Engineer: The target is a limonene-1,2-epoxide hydrolase domain-containing protein from Alphaproteobacteria: MSPQQTVEAFIAHWNACDTDAIMAMCAVDIIYHNIPMDPVVGTAQMRAVVEGFMRDIARCDWQTHAIAASGNTVLTERTDIFQFKDGRTAAIRVMGTFDIGADGRITGWRDYFDSAEFQREFASPNGGA

The starting design is a 63-residue minibinder: MTQLERVIELMSPEERRQFLELLKKIGFSKFTTNFTEEQKEKIKELAKNHSPGSTFWIIQLLV

Folding the sequences together gives this model.
């Protein structure tokens, strides 16, 4: 698969809410970086973050608006839509970049987004505890 | 700003109050650079009752 096809498949695994398939595409030493925070390194640590977040998610609808490859780096502009198990919906605009290693696995994933927008979208506006 | 401070700032007022109360109960000091494994488990347990957004930040803080 091309680097772009790899990223398209990865996003499809997110849209299937398939954590095992997501993690299978990652290098063991992946640098997973949600830019408002410090990086998370390694598939074990990344899986903990993904599983914790997916606990309350019923569906993902990550919409890719633009995608382009520059060598083994893939650039995406997305709106990531989540439907929670309680029926609420959140949407966050993201510019995400991906580094693809020689074995075709993702070695780096940087998501650039507005933390205030994330807080607003992923809070519980109707009081859910 | 530390990562801990960033996480606290991103919580709702009620979640922030609960989280800060827990930090006090477990004896966390601002001069501590790392949580103990016991402290991490208590924080993870609290996170089960927090919003998906707060959980996302908290787990990144602990790994």
């Amino acid at each position: 698969m091309s680097p772009q096809q790899t990223v398209e498949a990865f996003i499809a695994h997110w849209n299937a809410c398939d954590t095992d398939a997501i993690m299978a595409m990652c290098a063991v030493d992946i640098i997973y970086h949600n830019i408002p925070m410090d990086p998370v390194v390694g598939t074990a640590q990344m899986r903990a973050v993904v599983e914790g977040f997916m606990r309350d998610i019923a569906r993902c609808d990550w919409q890719t608006h633009a995608i382009a490859a520059s060598g083994n780096t893939v650039l995406t502009e997305r709106t990531d839509i989540f439907q929670f198990k309680d029926g609420r919906t959140a949407a966050i605009r993201v510019m995400g970049t991906f580094d693809i290693g020689a074995d075709g696995r993702i070695t780096g994933w940087r998501d650039y987004f507005d933390s205030a927008e994330f807080q607003r979208e992923f809070a519980s506006p109707n009081g859910g505890a | 700003m530390t990562q801990l401070e960033r996480v606290i700032e991103l919580m709702s007022p009620e979640e922030r109050r609960q989280f800060l109360e827990l930090l006090k109960k477990i004896g966390f000091s601002k001069f501590t650079t790392n949580f103990t494994e016991e402290q991490k488990e208590k924080i993870k347990e609290l996170a089960k009752n927090h919003s998906p957004g707060s959980t996302f930040w908290i787990i990144q803080l602990l790994v």

How does it sit?

Analyst: All structures and changes in binding described here are computed, with no measurement to confirm them. Binder helix 4 lays F56, W57, I59 and Q60 across a largely hydrophobic surface that includes target M37, V49, F53, F113 and F118. From helix 1, V7 rests on target M37, while R6 forms a salt bridge with target D38 and a hydrogen bond to the target's P36 backbone.

Engineer: Trial 1 makes the mutations R6K and P52M. What happens?

Analyst: The pair is predicted to be very harmful. Binder P52 normally lies against target D56 and F84, and proline may steady the start of helix 4. The variant cannot be placed reliably, so contacts cannot apportion the blame.

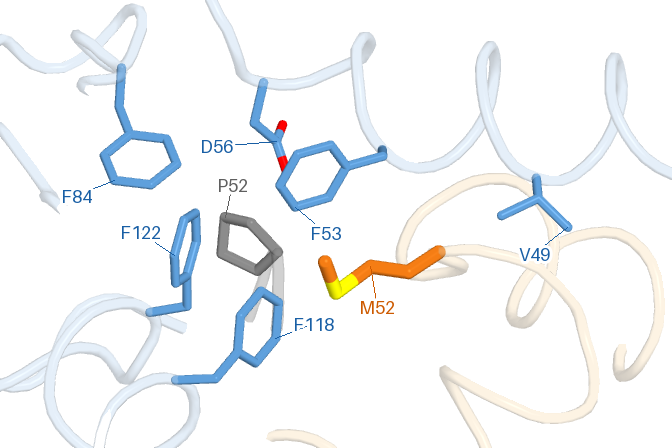
P52M laid onto the starting pose near target D56, F84 and F122, with the old side chain gray, the new one orange and target residues blue. Throughout, dashed lines are the polar contacts of just the one model drawn; the discussion ignores those that don't recur across predictions.

Engineer: And T55Y in trial 2?

Analyst: It is predicted to be helpful, and becomes the baseline. On helix 4, threonine touches target G52 and hydrogen-bonds to target R55, whereas tyrosine packs against both. Its broad ring probably covers the surface that glycine leaves open.

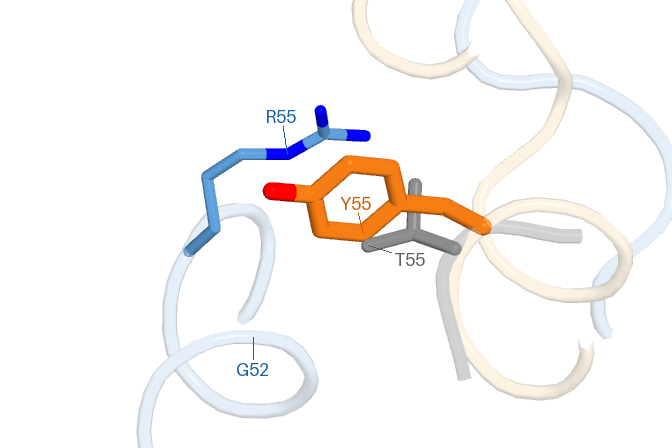
T55Y beside target G52 and R55.

Engineer: What does I59A do in trial 3?

Analyst: This mutation is predicted to be damaging. Isoleucine on helix 4 sits against target V49, which alanine hardly reaches, suggesting that this spot needs hydrophobic bulk.

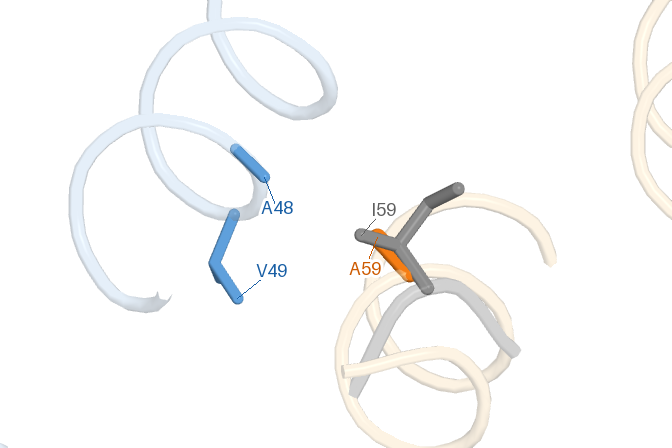
I59A near target A48 and V49.

Engineer: Trial 4 combines L10F, K48D and I59Q.

Analyst: Together they are predicted to be harmful. Binder F10 reaches target P36, and D48 on helix 3 gains a salt bridge to target R55, but binder Q59 only grazes target V49. That loss echoes I59A and may outweigh the gains, though no mutation is isolated.

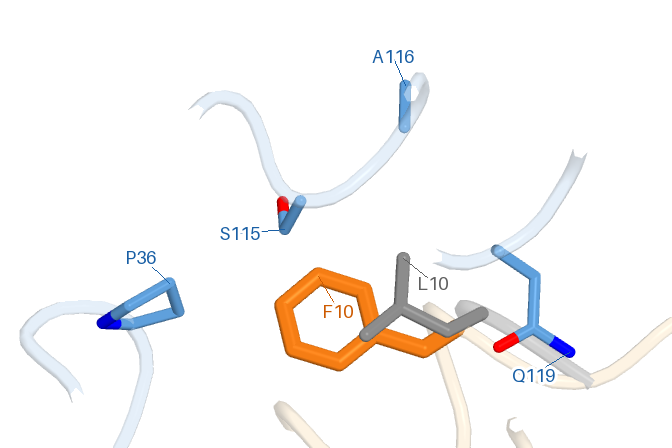
L10F among target P36, S115 and Q119.

Engineer: How about R6K with Y55R in trial 5?

Analyst: They are predicted to be tolerated, with no real change, so the baseline stays. Binder K6 loses the links to target P36 and D38. The binder's new arginine bonds to the target's G52 backbone and pairs with target D56, but also approaches the positive target R55. Gains and costs may cancel.

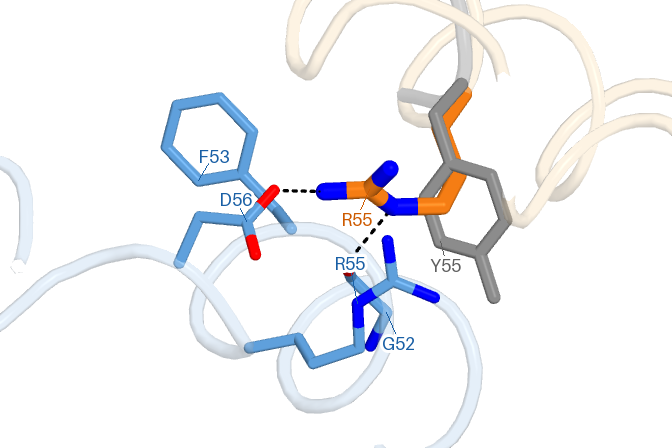
Y55R near target G52, R55 and D56.

Engineer: Trial 6 makes S12P and G53A.

Analyst: The combination is predicted to be advantageous, and both carry forward. Binder A53 keeps glycine's backbone hydrogen bond with target F122 and adds packing against target F118, Q119 and F122. Its methyl group plausibly fills a small gap and favors the helix. The binder's loop residue P12 only brushes target Q119, but could contribute too.

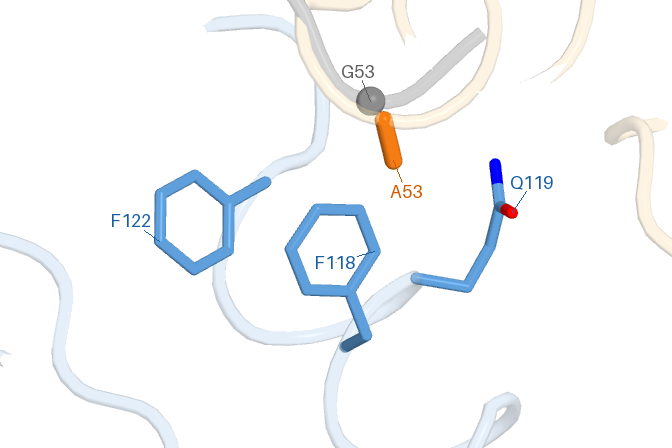
G53A beside target F118, Q119 and F122.

Engineer: What of H50F, Y55K and Q60I in trial 7?

Analyst: This set is predicted to be harmless but no improvement, and is not kept. Binder K55 trades the ring's packing for a salt bridge with target D56. Binder I60 gives up glutamine's hydrogen bond to target N34 while staying against target M37 and V49. The loop residue F50 finds no lasting partner.

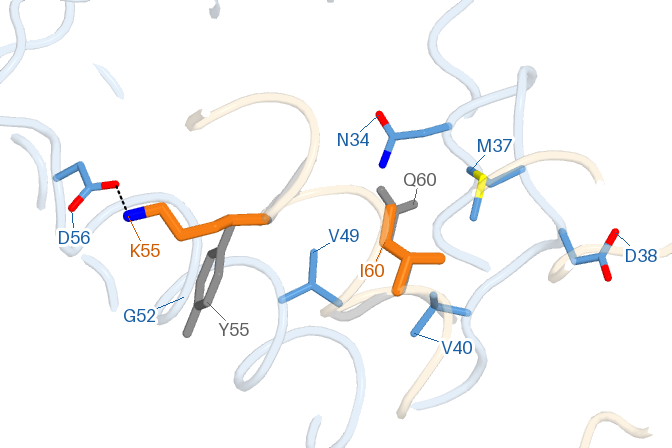
Q60I and Y55K with target N34, M37, V49 and D56.

Engineer: Trial 8 puts Q60I with E15D and K48E.

Analyst: Here the result is predicted to be severely damaging. Binder I60 packs as in trial 7, E48 stays marginal, and D15 on helix 2 loses a faint touch on target S124. Elsewhere, binder V7 and A53 lose their packing on target M37 and F118, respectively. The local changes do little to explain so large a drop.

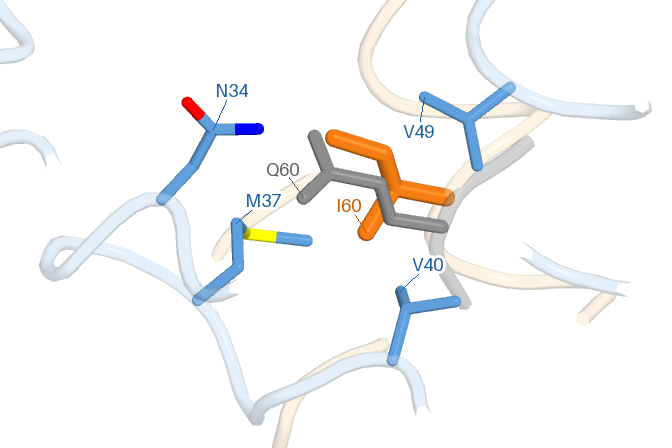
Q60I among target N34, M37, V40 and V49.

Engineer: And S51A alone, in trial 9?

Analyst: It is predicted to be very harmful. Binder S51, in the loop before helix 4, nestles against target A123 and S124, and the alanine variant has no dependable placement. The hydroxyl might cap the helix and hold the loop's shape, though that is inference.

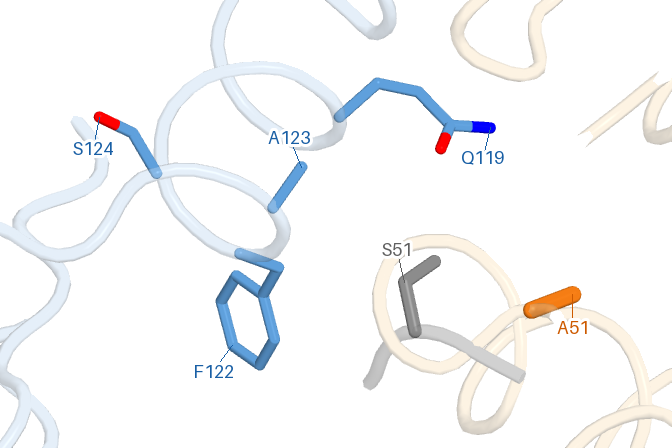
S51A near target F122, A123 and S124.

Engineer: Trial 10 is E15L.

Analyst: That mutation is predicted to be highly damaging. The slight contact of binder E15 with target S124 disappears, as does the packing of binder S51 on that residue. The contacts do not account for the size of the effect, but it makes E15D a suspect in trial 8.

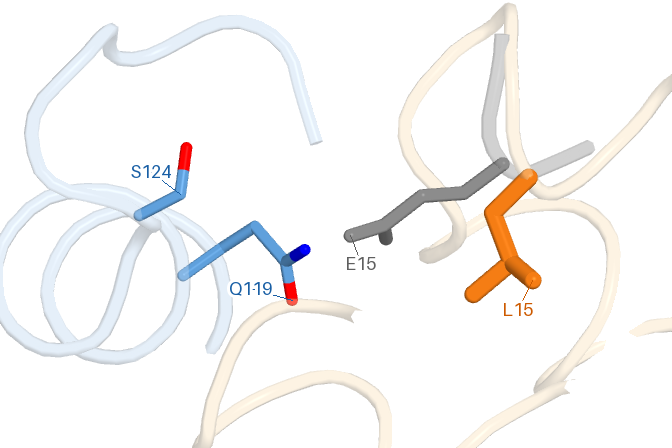
E15L with target Q119 and S124.

Engineer: What about F31K, H50F and Q60I in trial 11?

Analyst: These are predicted to be helpful, and all three join the baseline. Binder I60 again drops the bond to target N34 and offers a nonpolar side chain to target M37 and V49, which may suit them. In the binder's loops, position 31 has no steady target contact before or after, and position 50 still just skims target S124. Since Q60I also appears in neutral and losing variants, it cannot take the credit alone.

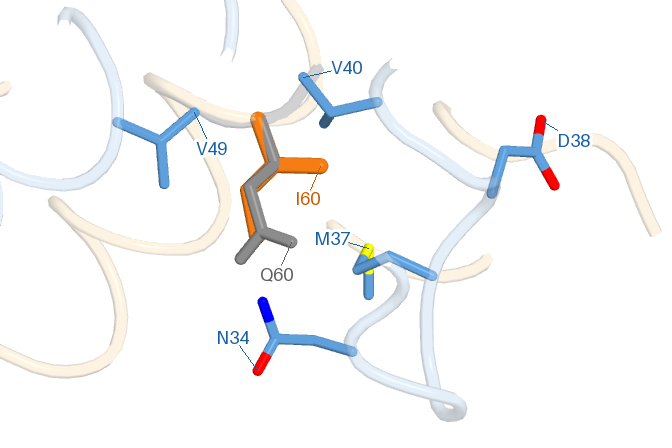
Q60I beside target N34, M37 and V49.

Engineer: Trial 12 brings R6K, K48E and P52I.

Analyst: The trio is predicted to be harmful. Binder I52 adds contact with target F53, and the backbone of binder E48 bonds to target R55. However, K6 loses the salt bridge to target D38, and binder A53 comes away from target F118 and Q119. Either loss might matter.

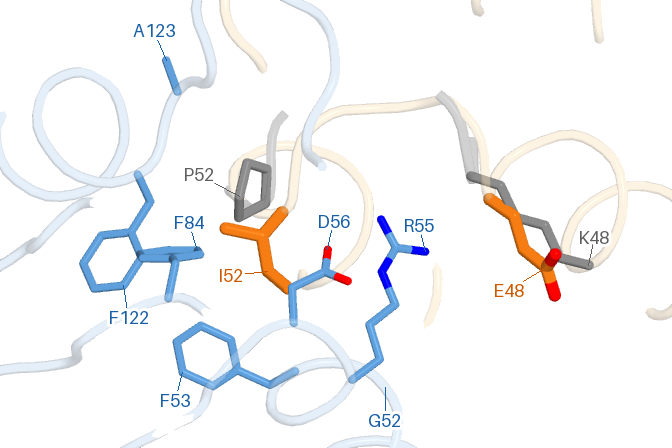
P52I and K48E near target F53, R55, F84 and F122.

Engineer: How do K48Q, A53S and V63I fare in trial 13?

Analyst: They are predicted to be strongly damaging. Binder S53 adds a hydrogen bond to the target's F122 backbone but stops packing on target Q119, and binder W57 loses its bond to that glutamine. At the binder's tail, I63 loses target V40, while Q48 remains peripheral. A hydroxyl may fit poorly beside the target's aromatic rings, but the causes cannot be separated.

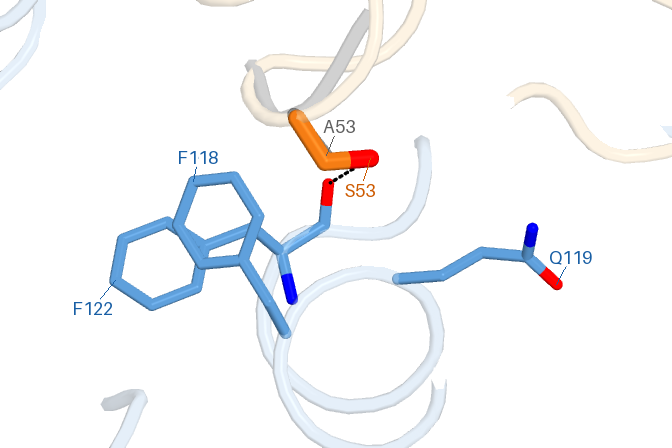
A53S beside target F118, Q119 and F122.

Engineer: Trial 14 combines R6K, P52M and I59A.

Analyst: This variant is predicted to be very harmful. Binder M52 gains target F53 and I57, yet K6 lets go of target D38, and both A59 and V63 lose their packing on target V49. I59A is unfavorable alone in trial 3, so it probably contributes.

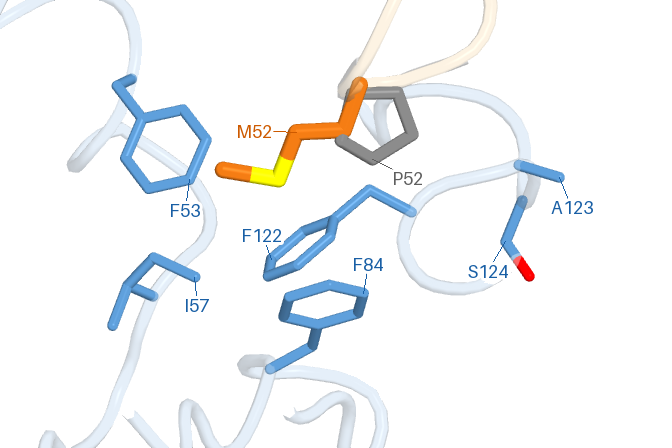
P52M among target F53, I57, F84 and F122.

Engineer: And S51N with A53L in trial 15?

Analyst: The pair is predicted to be severely damaging. Binder N51 leaves target A123 and S124, and L53 loses the backbone hydrogen bond with target F122. Binder F56 and W57 also shed contacts, as though the larger side chains push helix 4 out of its seat.

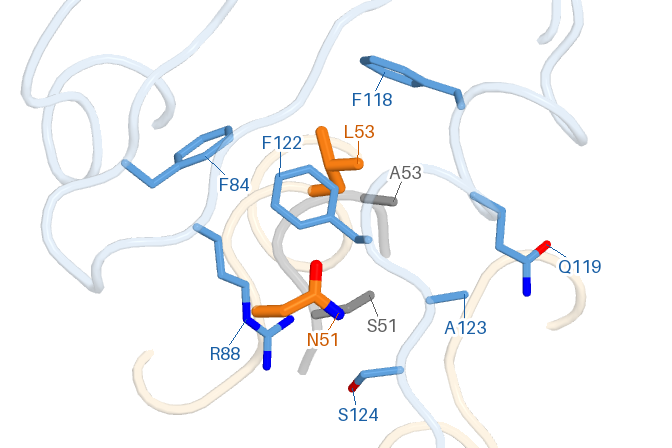
A53L and S51N near target F118, F122, A123 and S124.

Engineer: What does P52I do by itself in trial 16?

Analyst: It is predicted to be harmful. Isoleucine keeps proline's contacts with target F84 and F122, and adds target F53, D56 and a backbone bond to F122. The contacts therefore do not explain the decline. Proline's rigidity at the start of the helix may be worth more than extra packing.

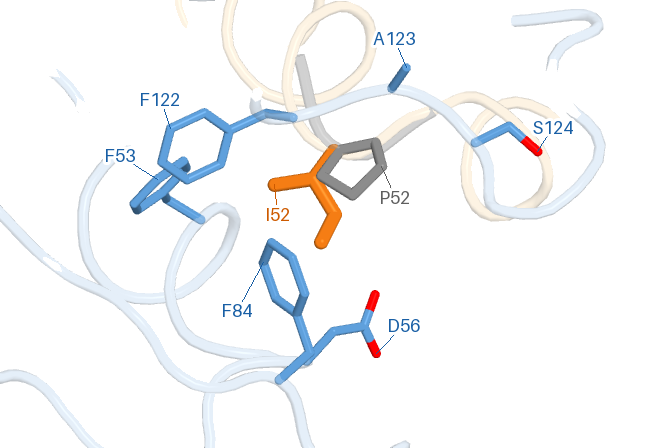
P52I among target F53, D56, F84 and F122.

Engineer: Which design is best overall?

Analyst: The one from trial 11, carrying S12P, F31K, H50F, G53A, T55Y and Q60I. It is predicted to be far better than the start, with a confidently modelled interface: MTQLERVIELMPPEERRQFLELLKKIGFSKKTTNFTEEQKEKIKELAKNFSPASYFWIIILLV

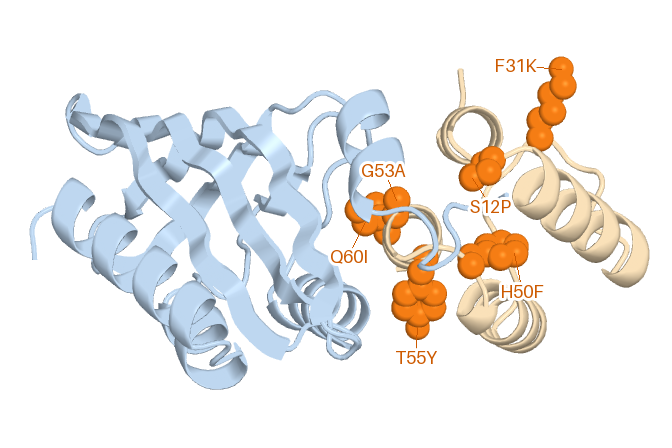
The final complex, with the target pale blue, the binder pale orange and side chains that differ from the start as orange spheres.

Engineer: So what does this target want from a binder?

Analyst: The predictions favor a largely hydrophobic face on helix 4. Binder F56 and W57 cover the target's aromatic patch of F53, F113 and F118, though neither is varied here. Binder I59, I60 and V63 gather around target V49, and Y55 lies over target G52 and R55. Near target F122 to S124, the favored binder arrangement is serine at 51, proline at 52 and a small alanine at 53. On helix 1, Q3, R6 and V7 hold the target loop from P36 to D38.

The predictions argue against shrinking binder I59 or replacing S51, P52 or E15, even though E15 scarcely meets the target. Larger or polar residues at binder position 53, and acidic ones at 48, also look unfavorable, but that evidence comes only from combined mutations.